The target is a DNA-binding helix-turn-helix protein from the Terrabacteria group.

Target sequence: MGKLYLGDSMLSERLLDIRDEAELNQEDMAEILKVSQSNYSRWENGKELIPLSKLNILCNHFKVSMDYVIGITRTSKSTKKYKFSNEIIGQRLKEFRKSNEITQTELANILNTTQSTISAYESGKTTLLTAFALEIVNKYNISLDWLCGRK

Starting minibinder sequence: MFPRAILQVYAVENASKFSEEEQDAFFDYINNGPPEDSEEFQRLLAAVLAGDVEAVKEVVEEIIESQ

Folding the sequences together gives this model.
């Protein structure tokens, strides 16, 4: 079984590249992101996807865009720091969904989740899972930075 | 459906069975907690798959106490 078809393989490679260029070890990355080294190691090795909240911290710290990290673009620069907000992501998810004329139920079916979960994302009750974010940005050619309020 | 998605669906659909503090801890743990292969994560997943609300509450309370 392959990984997620686009951003997944580039994401782990870009995490390694960012760490290597900064001359940091995995423990240093874990401290910056406020996670265990075990969590970070699994993200860098492609065993699990970094949560969007932690990806936001990484992008702020290393001045890179989310689109760069997930492999959508080759340009890395992002000089502004952004607050992570489930409310903003929820508003952007709703805007995206309406502009593509799809219902919450249709989006839930696309992502293999439930309508109630999509509603919870849009209200800001919980965080959009990175796997779902990647599916959306790749399928509809939108920016992860835009979805997460970073532009 | 992968493990974090399973937990997230459960937390959303059963939110009314938890206090506000328990809900906040549960969602935060799902999104930012330990790796899916950790013993702690697997205990929570097992309780959710069993449909055992009391077991889920016990794990969530342990998460709150460990913070």
């Amino acid at each position: 079984m392959g990984k997620l078809y686009l951003g997944d393989s580039m994401l782990s490679e870009r995490l390694l590249d960012i760490r290597d260029e900064a001359e940091l070890n995995q423990e240093d990355m874990a401290e910056i992101l406020k996670v265990s080294q075990s969590n970070y190691s699994r993200w860098e090795n492609g065993k699990e996807l970094i949560p969007l909240s932690k990806l936001n911290i990484l992008c702020n710290h290393f001045k890179v865009s989310m689109d760069y990290v997930i492999g959508i673009t080759r340009t890395s620069k992002s000089t502004k720091k952004y607050k992570f907000s489930n409310e903003i992501i929820g508003q952007r998810l709703k805007e995206f969904r309406k502009s593509n004329e799809i219902t919450q139920t249709e989006l839930a079916n696309i992502l293999n989740t439930t309508q109630s979960t999509i509603s919870a994302y849009e209200s800001g009750k919980t965080t959009l899972l990175t796997a779902f974010a990647l599916e959306i940005v790749n399928k509809y050619n939108i920016s992860l930075d835009w979805l997460c309020g970073r532009k | 459906m992968f493990p974090r998605a399973i937990l997230q669906v459960y937390a959303v659909e059963n939110a009314s069975k938890f206090s506000e503090e328990e809900q906040d801890a549960f969602f935060d743990y799902i999104n930012n907690g330990p790796p899916e292969d950790s013993e702690e994560f697997q205990r929570l997943l097992a309780a959710v798959l069993a449909g055992d609300v009391e077991a889920v509450k016990e794990v969530v309370e342990e998460i709150i106490e460990s913070q």

All structures here are computed, and every statement about binding is a prediction from a modelled interface rather than a measurement.

The first candidate carries R4F, in helix 1 of the binder. Judged against the starting design, its predicted hold on the target is firmer. Arg4 forms a salt bridge with target Glu48 and lies against target Leu129, whereas Phe4 keeps only the leucine contact, which an aromatic ring plausibly suits better. Elsewhere, binder Glu13 gains a hydrogen bond to target Thr114, and binder Asn31 gains bonds to target Thr127. The bonds from binder Gln23 and Asn32 to target Lys125 and Ser53, respectively, disappear. This candidate becomes the working design.

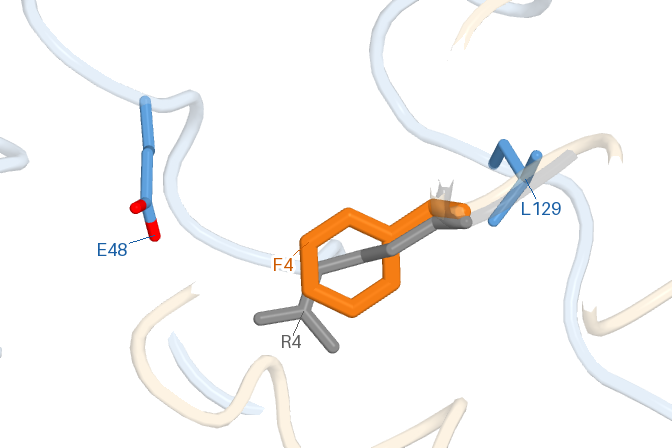
R4F beside target Glu48 and Leu129, with the old side chain gray, the new one orange and target residues blue. Here and below, any dashes link polar atoms that lie close in one sampled model; only those that persist from model to model count as bonds in the text.

The next swap is E13R, also in helix 1. In comparison to the working design, the binder shows a large loss of predicted affinity. Glu13 hydrogen-bonds to target Thr114 and Ser116, while Arg13 only grazes them. A carboxylate is a good acceptor for hydroxyl groups, and the longer, positively charged arginine probably cannot fill that role.

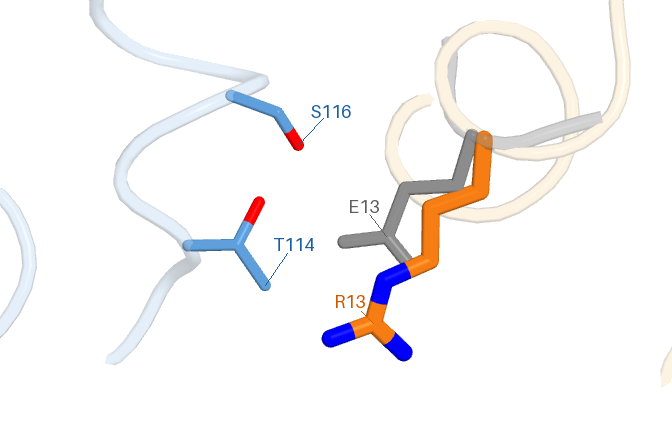
E13R with target Thr114 and Ser116.

Under V9P, predicted binding is much worse. Val9, in helix 1, rests against target Thr114. Pro9 makes only glancing contact with target Thr113, Thr114 and Thr117, and binder Phe2 loses its contact with target Phe132. The missing valine packing may be the cause, compounded by proline's tendency to distort a helix.

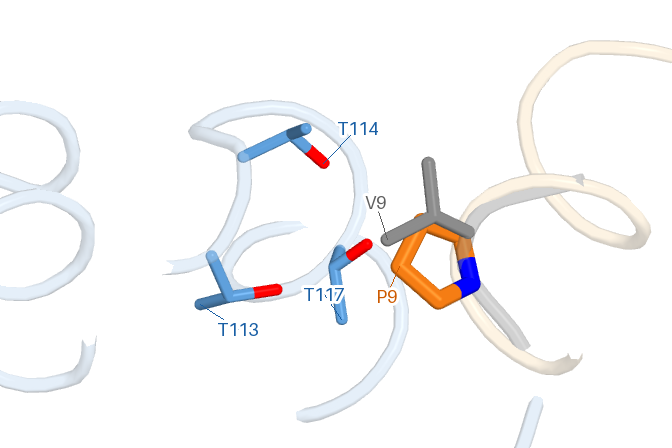
V9P with target Thr113, Thr114 and Thr117.

Pairing N31D in helix 2 with E36Q in the following loop sends predicted binding sharply downward. In the working design, Asn31 hydrogen-bonds to target Thr126 and Thr127, and Glu36 lies against target Glu48, bonding to it through the backbone despite their like charges. The candidate adopts a different pose, in which neither new residue has a stable target contact. The loss cannot be assigned to either swap, and the contacts do not explain why the binder moves.

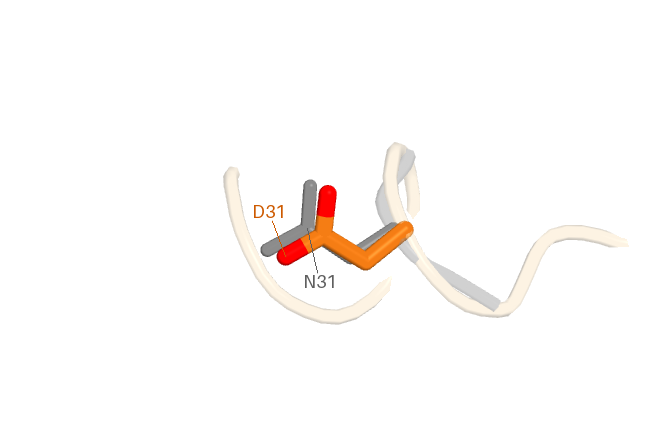
N31D, with the old binder laid onto the new pose and no target residue near enough to draw.

Judged against the working design, the F27A candidate has a far looser predicted hold. Phe27, in helix 2, lies against Lys125 and Thr126 in a target loop. With alanine there, no reliable pose emerges, so the new contacts are unknown. The ring likely supplies a broad nonpolar surface that a methyl group cannot replace.

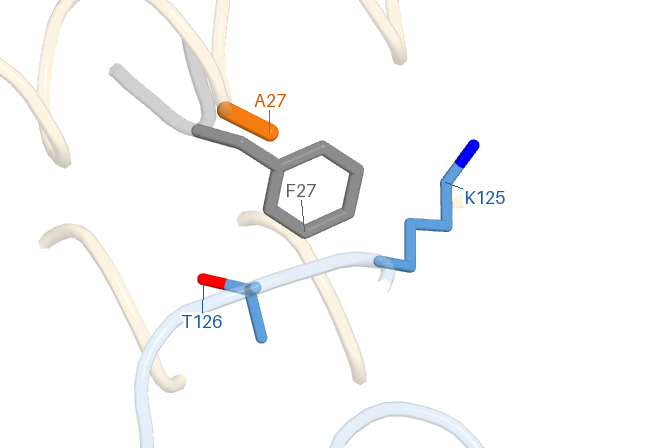
F27A with target Lys125 and Thr126.

The binder carrying Q8F shows a large drop in predicted affinity relative to the working design. From helix 1, Gln8 hydrogen-bonds to target Tyr121, Thr126 and the backbone of Thr127, while packing against Tyr121, Thr126 and Leu129. Phe8 ends up in another pose, brushing target Asn39, Trp43 and Glu48. The site appears to need glutamine's reach together with its amide, which both donates and accepts hydrogen bonds.

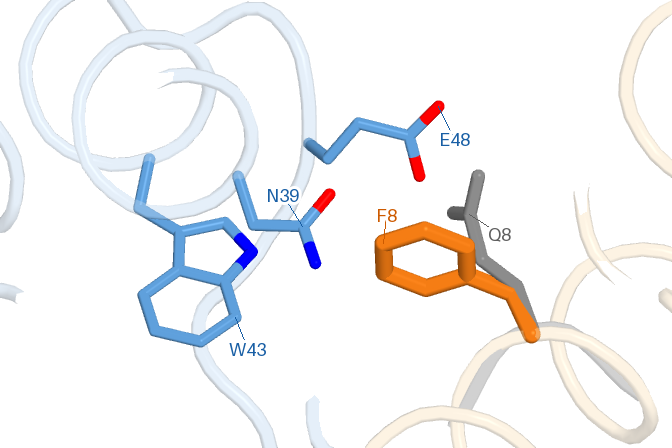
Q8F near target Asn39, Trp43 and Glu48, with the old binder laid onto the new pose.

With P35L, in the loop after helix 2, modelled binding is much weaker. Pro35 packs against target Asn39. Leu35 keeps that contact and also reaches target Ser38 and Arg42, but binder Asn31 loses its bond to the backbone of target Thr127. The wider local contact does not account for the decline. Proline's rigidity may help hold the loop and the neighboring helix in place.

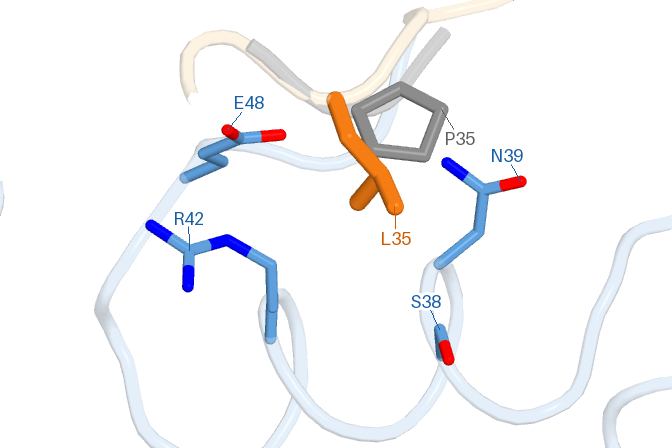
P35L with target Ser38, Asn39, Arg42 and Glu48.

For F2K, near the binder's N terminus, predicted binding moves neither clearly up nor down. Phe2 lies on a hydrophobic patch formed by target Leu129, Ala131 and Phe132, whereas Lys2 makes no lasting contact. The ring therefore seems to contribute little in this design, perhaps because the chain end is mobile. The swap is not carried forward.

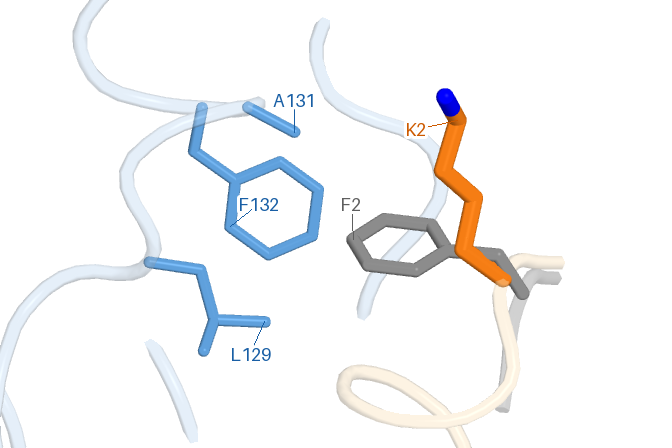
F2K with target Leu129, Ala131 and Phe132.

The candidate combining E13Q and D37Q is predicted to hold the target far more loosely than the working design. Gln13 scarcely contacts target Thr114 and Ser116, the hydrogen-bond partners of Glu13. In the binder loop, Asp37 forms a salt bridge with target Arg42, which Gln37 replaces with a hydrogen bond and packing. Both swaps remove a negative charge, and their effects cannot be separated, although the lost bonds at position 13 echo E13R.

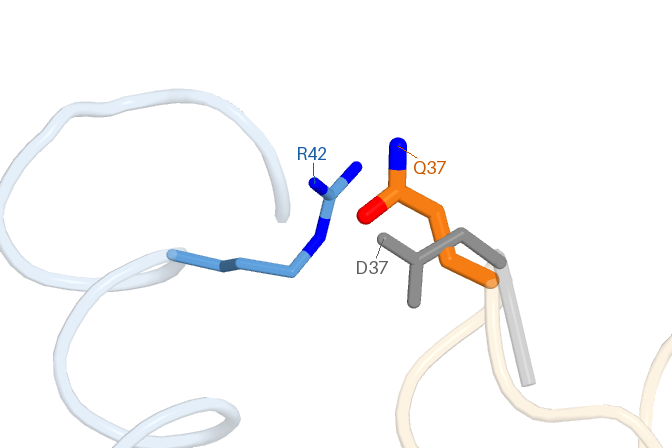
D37Q with target Arg42.

In comparison to the working design, the binder carrying F2L and E36Q shows essentially no change in predicted affinity. Leu2 gives up the packing of Phe2 and only skims target Met1, Tyr5 and Ala131. Gln36 retains the backbone hydrogen bond and packing with target Glu48 while removing the like-charge pairing. That relief brings no evident net benefit, though E36Q is clearly compatible with the pose here. Neither swap is kept.

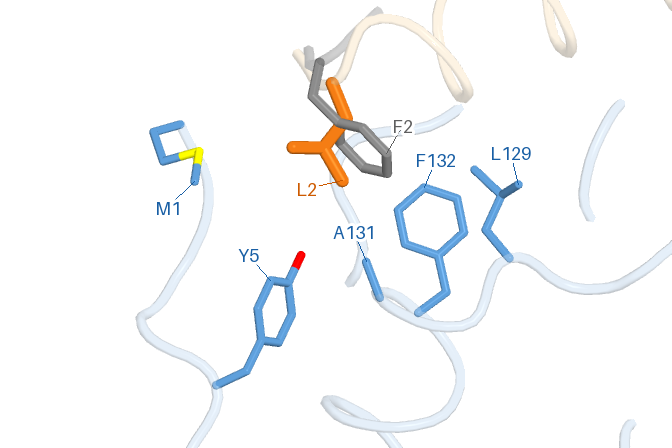
F2L with target Met1, Tyr5, Leu129, Ala131 and Phe132.

Under E13L and F27Y together, predicted binding is much worse. Leu13 has no polar group to bond with target Thr114 and Ser116, and only brushes the serine. Tyr27 still packs against target Thr126 but loses Lys125, and the pose shifts. The loss of the Glu13 bonds could suffice, so the cost of the added hydroxyl at position 27 remains uncertain.

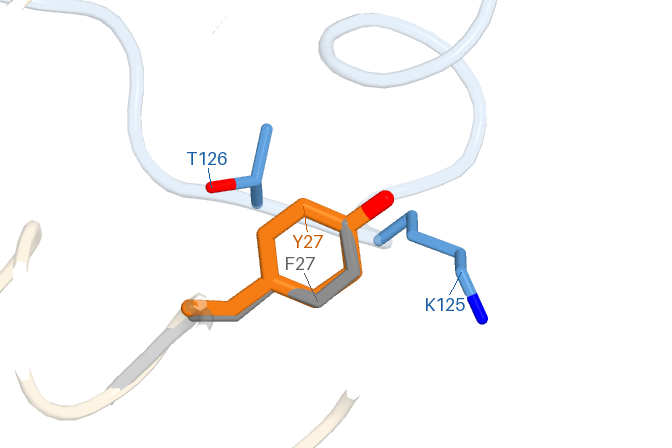
F27Y with target Lys125 and Thr126.

Combining Q8S with E36M drives predicted binding steeply downward. The binder settles in a different pose, where Ser8 makes only slight contact with target Glu48, and Met36 lacks the steady contact that Glu36 had with that residue. Serine is polar but probably too short to span target Tyr121, Thr126 and Thr127 as Gln8 does. This reading agrees with Q8F, although E36M may also contribute.

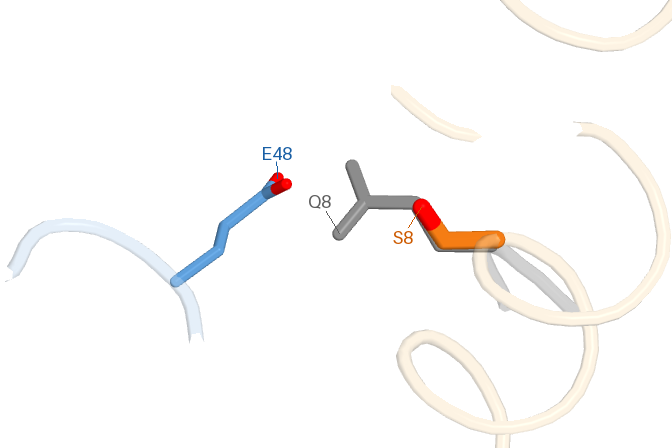
Q8S near target Glu48, with the old binder laid onto the new pose.

Judged against the working design, the candidate with N31D and E61D has a firmer predicted hold. Asp31 preserves the hydrogen bonds of Asn31 to target Thr126 and Thr127, including the backbone bond, and extends its packing to Thr126. Position 61, in helix 4, has no stable target contact before or after, and binder Phe2 loses target Phe132. A carboxylate should suit the loop's hydroxyl and backbone donors, but the gain belongs to the pair, particularly as N31D fares poorly alongside E36Q. Both swaps enter the working design.

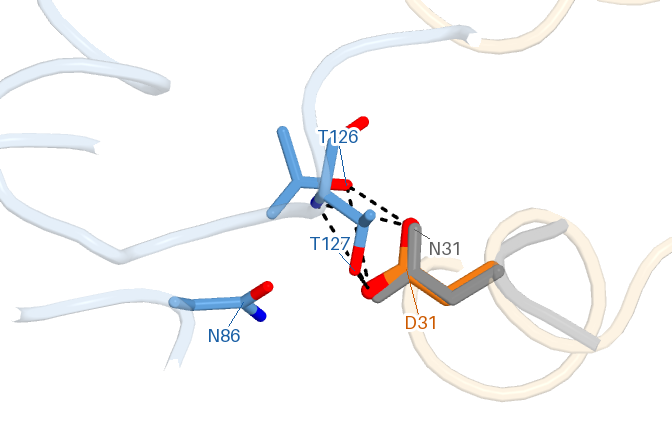
N31D with target Asn86, Thr126 and Thr127.

The binder carrying V9A shows a large loss of predicted affinity against this updated working design. Val9 packs against target Thr114, whereas Ala9, in a changed pose, lightly touches target Pro51 and Leu129. Alanine favors helices, so taken with V9P the result suggests that valine's branched side chain matters in its own right.

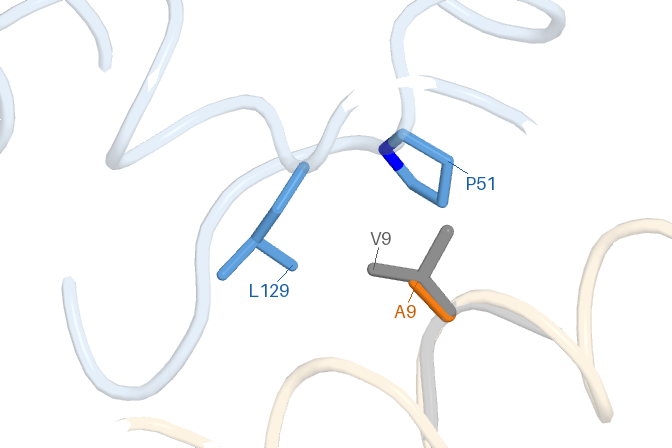
V9A near target Pro51 and Leu129, with the old binder laid onto the new pose.

With F2L and V56T, modelled binding is much poorer. Phe2 by now rests on target Met1 and Ala131, while Leu2 packs against target Leu4, Leu129 and Phe132 in a different pose. Position 56, in helix 4, makes no steady target contact as either residue. A polar threonine might disturb the binder's own packing, but the interface contacts do not establish a cause.

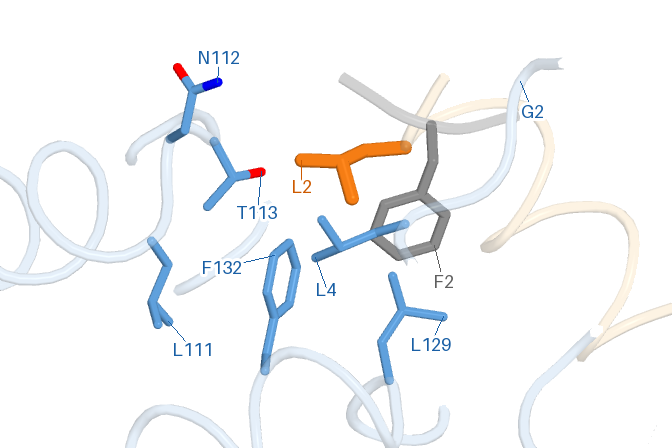
F2L with target residues including Leu4, Leu129 and Phe132.

For N32D with E40Q, the direction of predicted binding is sharply downward. Asn32, in helix 2, only grazes target Pro51 and Lys54, and Asp32 loses even this as the binder takes another pose. Position 40, in helix 3, has no lasting target contact in either design. Such marginal contacts leave the size of the loss unexplained.

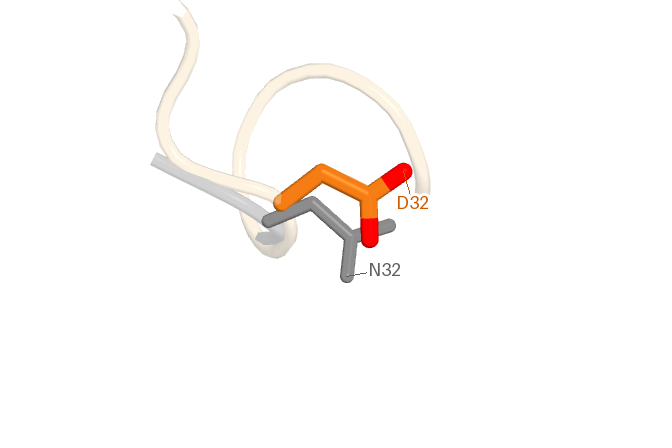
N32D, with the old binder laid onto the new pose and no target residue near enough to draw.

Judged against the working design, the candidate with F2L and E58A has a far looser predicted hold. The pose changes, and Leu2 merely brushes target Leu129 in place of the Phe2 contacts with target Met1 and Ala131. Position 58, in helix 4, has no stable target contact before or after. Since F2L is tolerated in an earlier combination, the loss could reflect E58A or the changed background, and the contacts do not settle which.

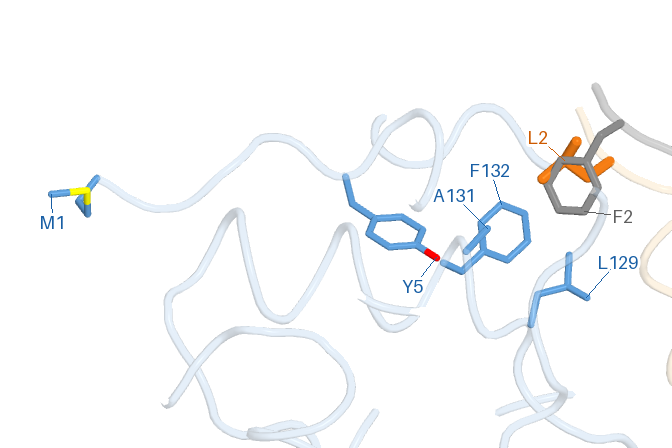
F2L with target Met1, Tyr5, Leu129, Ala131 and Phe132.

The best design overall carries R4F, N31D and E61D. It has a confidently modelled interface and is predicted to bind better than the starting design.

Final sequence: MFPFAILQVYAVENASKFSEEEQDAFFDYIDNGPPEDSEEFQRLLAAVLAGDVEAVKEVVDEIIESQ

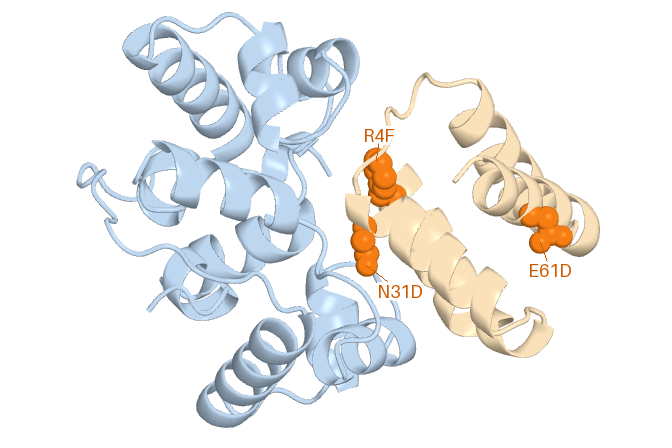
The final complex, with the target pale blue, the binder pale orange and the side chains that differ from the start as orange spheres.

For this target, the predictions favor a binder that grips the loop around target Thr126. Binder Gln8 supplies a long amide for hydrogen bonds to target Tyr121, Thr126 and Thr127. Position 31 suits a short hydrogen-bonding residue, with aspartate favored in the company of Asp61. Phenylalanine is preferred at position 27, against target Lys125 and Thr126, and at position 4, against target Leu129. Along helix 1, the models favor branched Val9 and the carboxylate of Glu13 beside target Thr114 and Ser116. In the binder loop they favor Pro35 against target Asn39 and retain Asp37 opposite target Arg42, though that salt bridge is never tested alone.

The predictions argue against shrinking positions 9 or 27, putting proline at 9 or leucine at 35, and replacing Gln8 or Glu13. Positions 2 and 36 tolerate change in some combinations only, and even swaps with little or no target contact can accompany a different pose and much weaker predicted binding.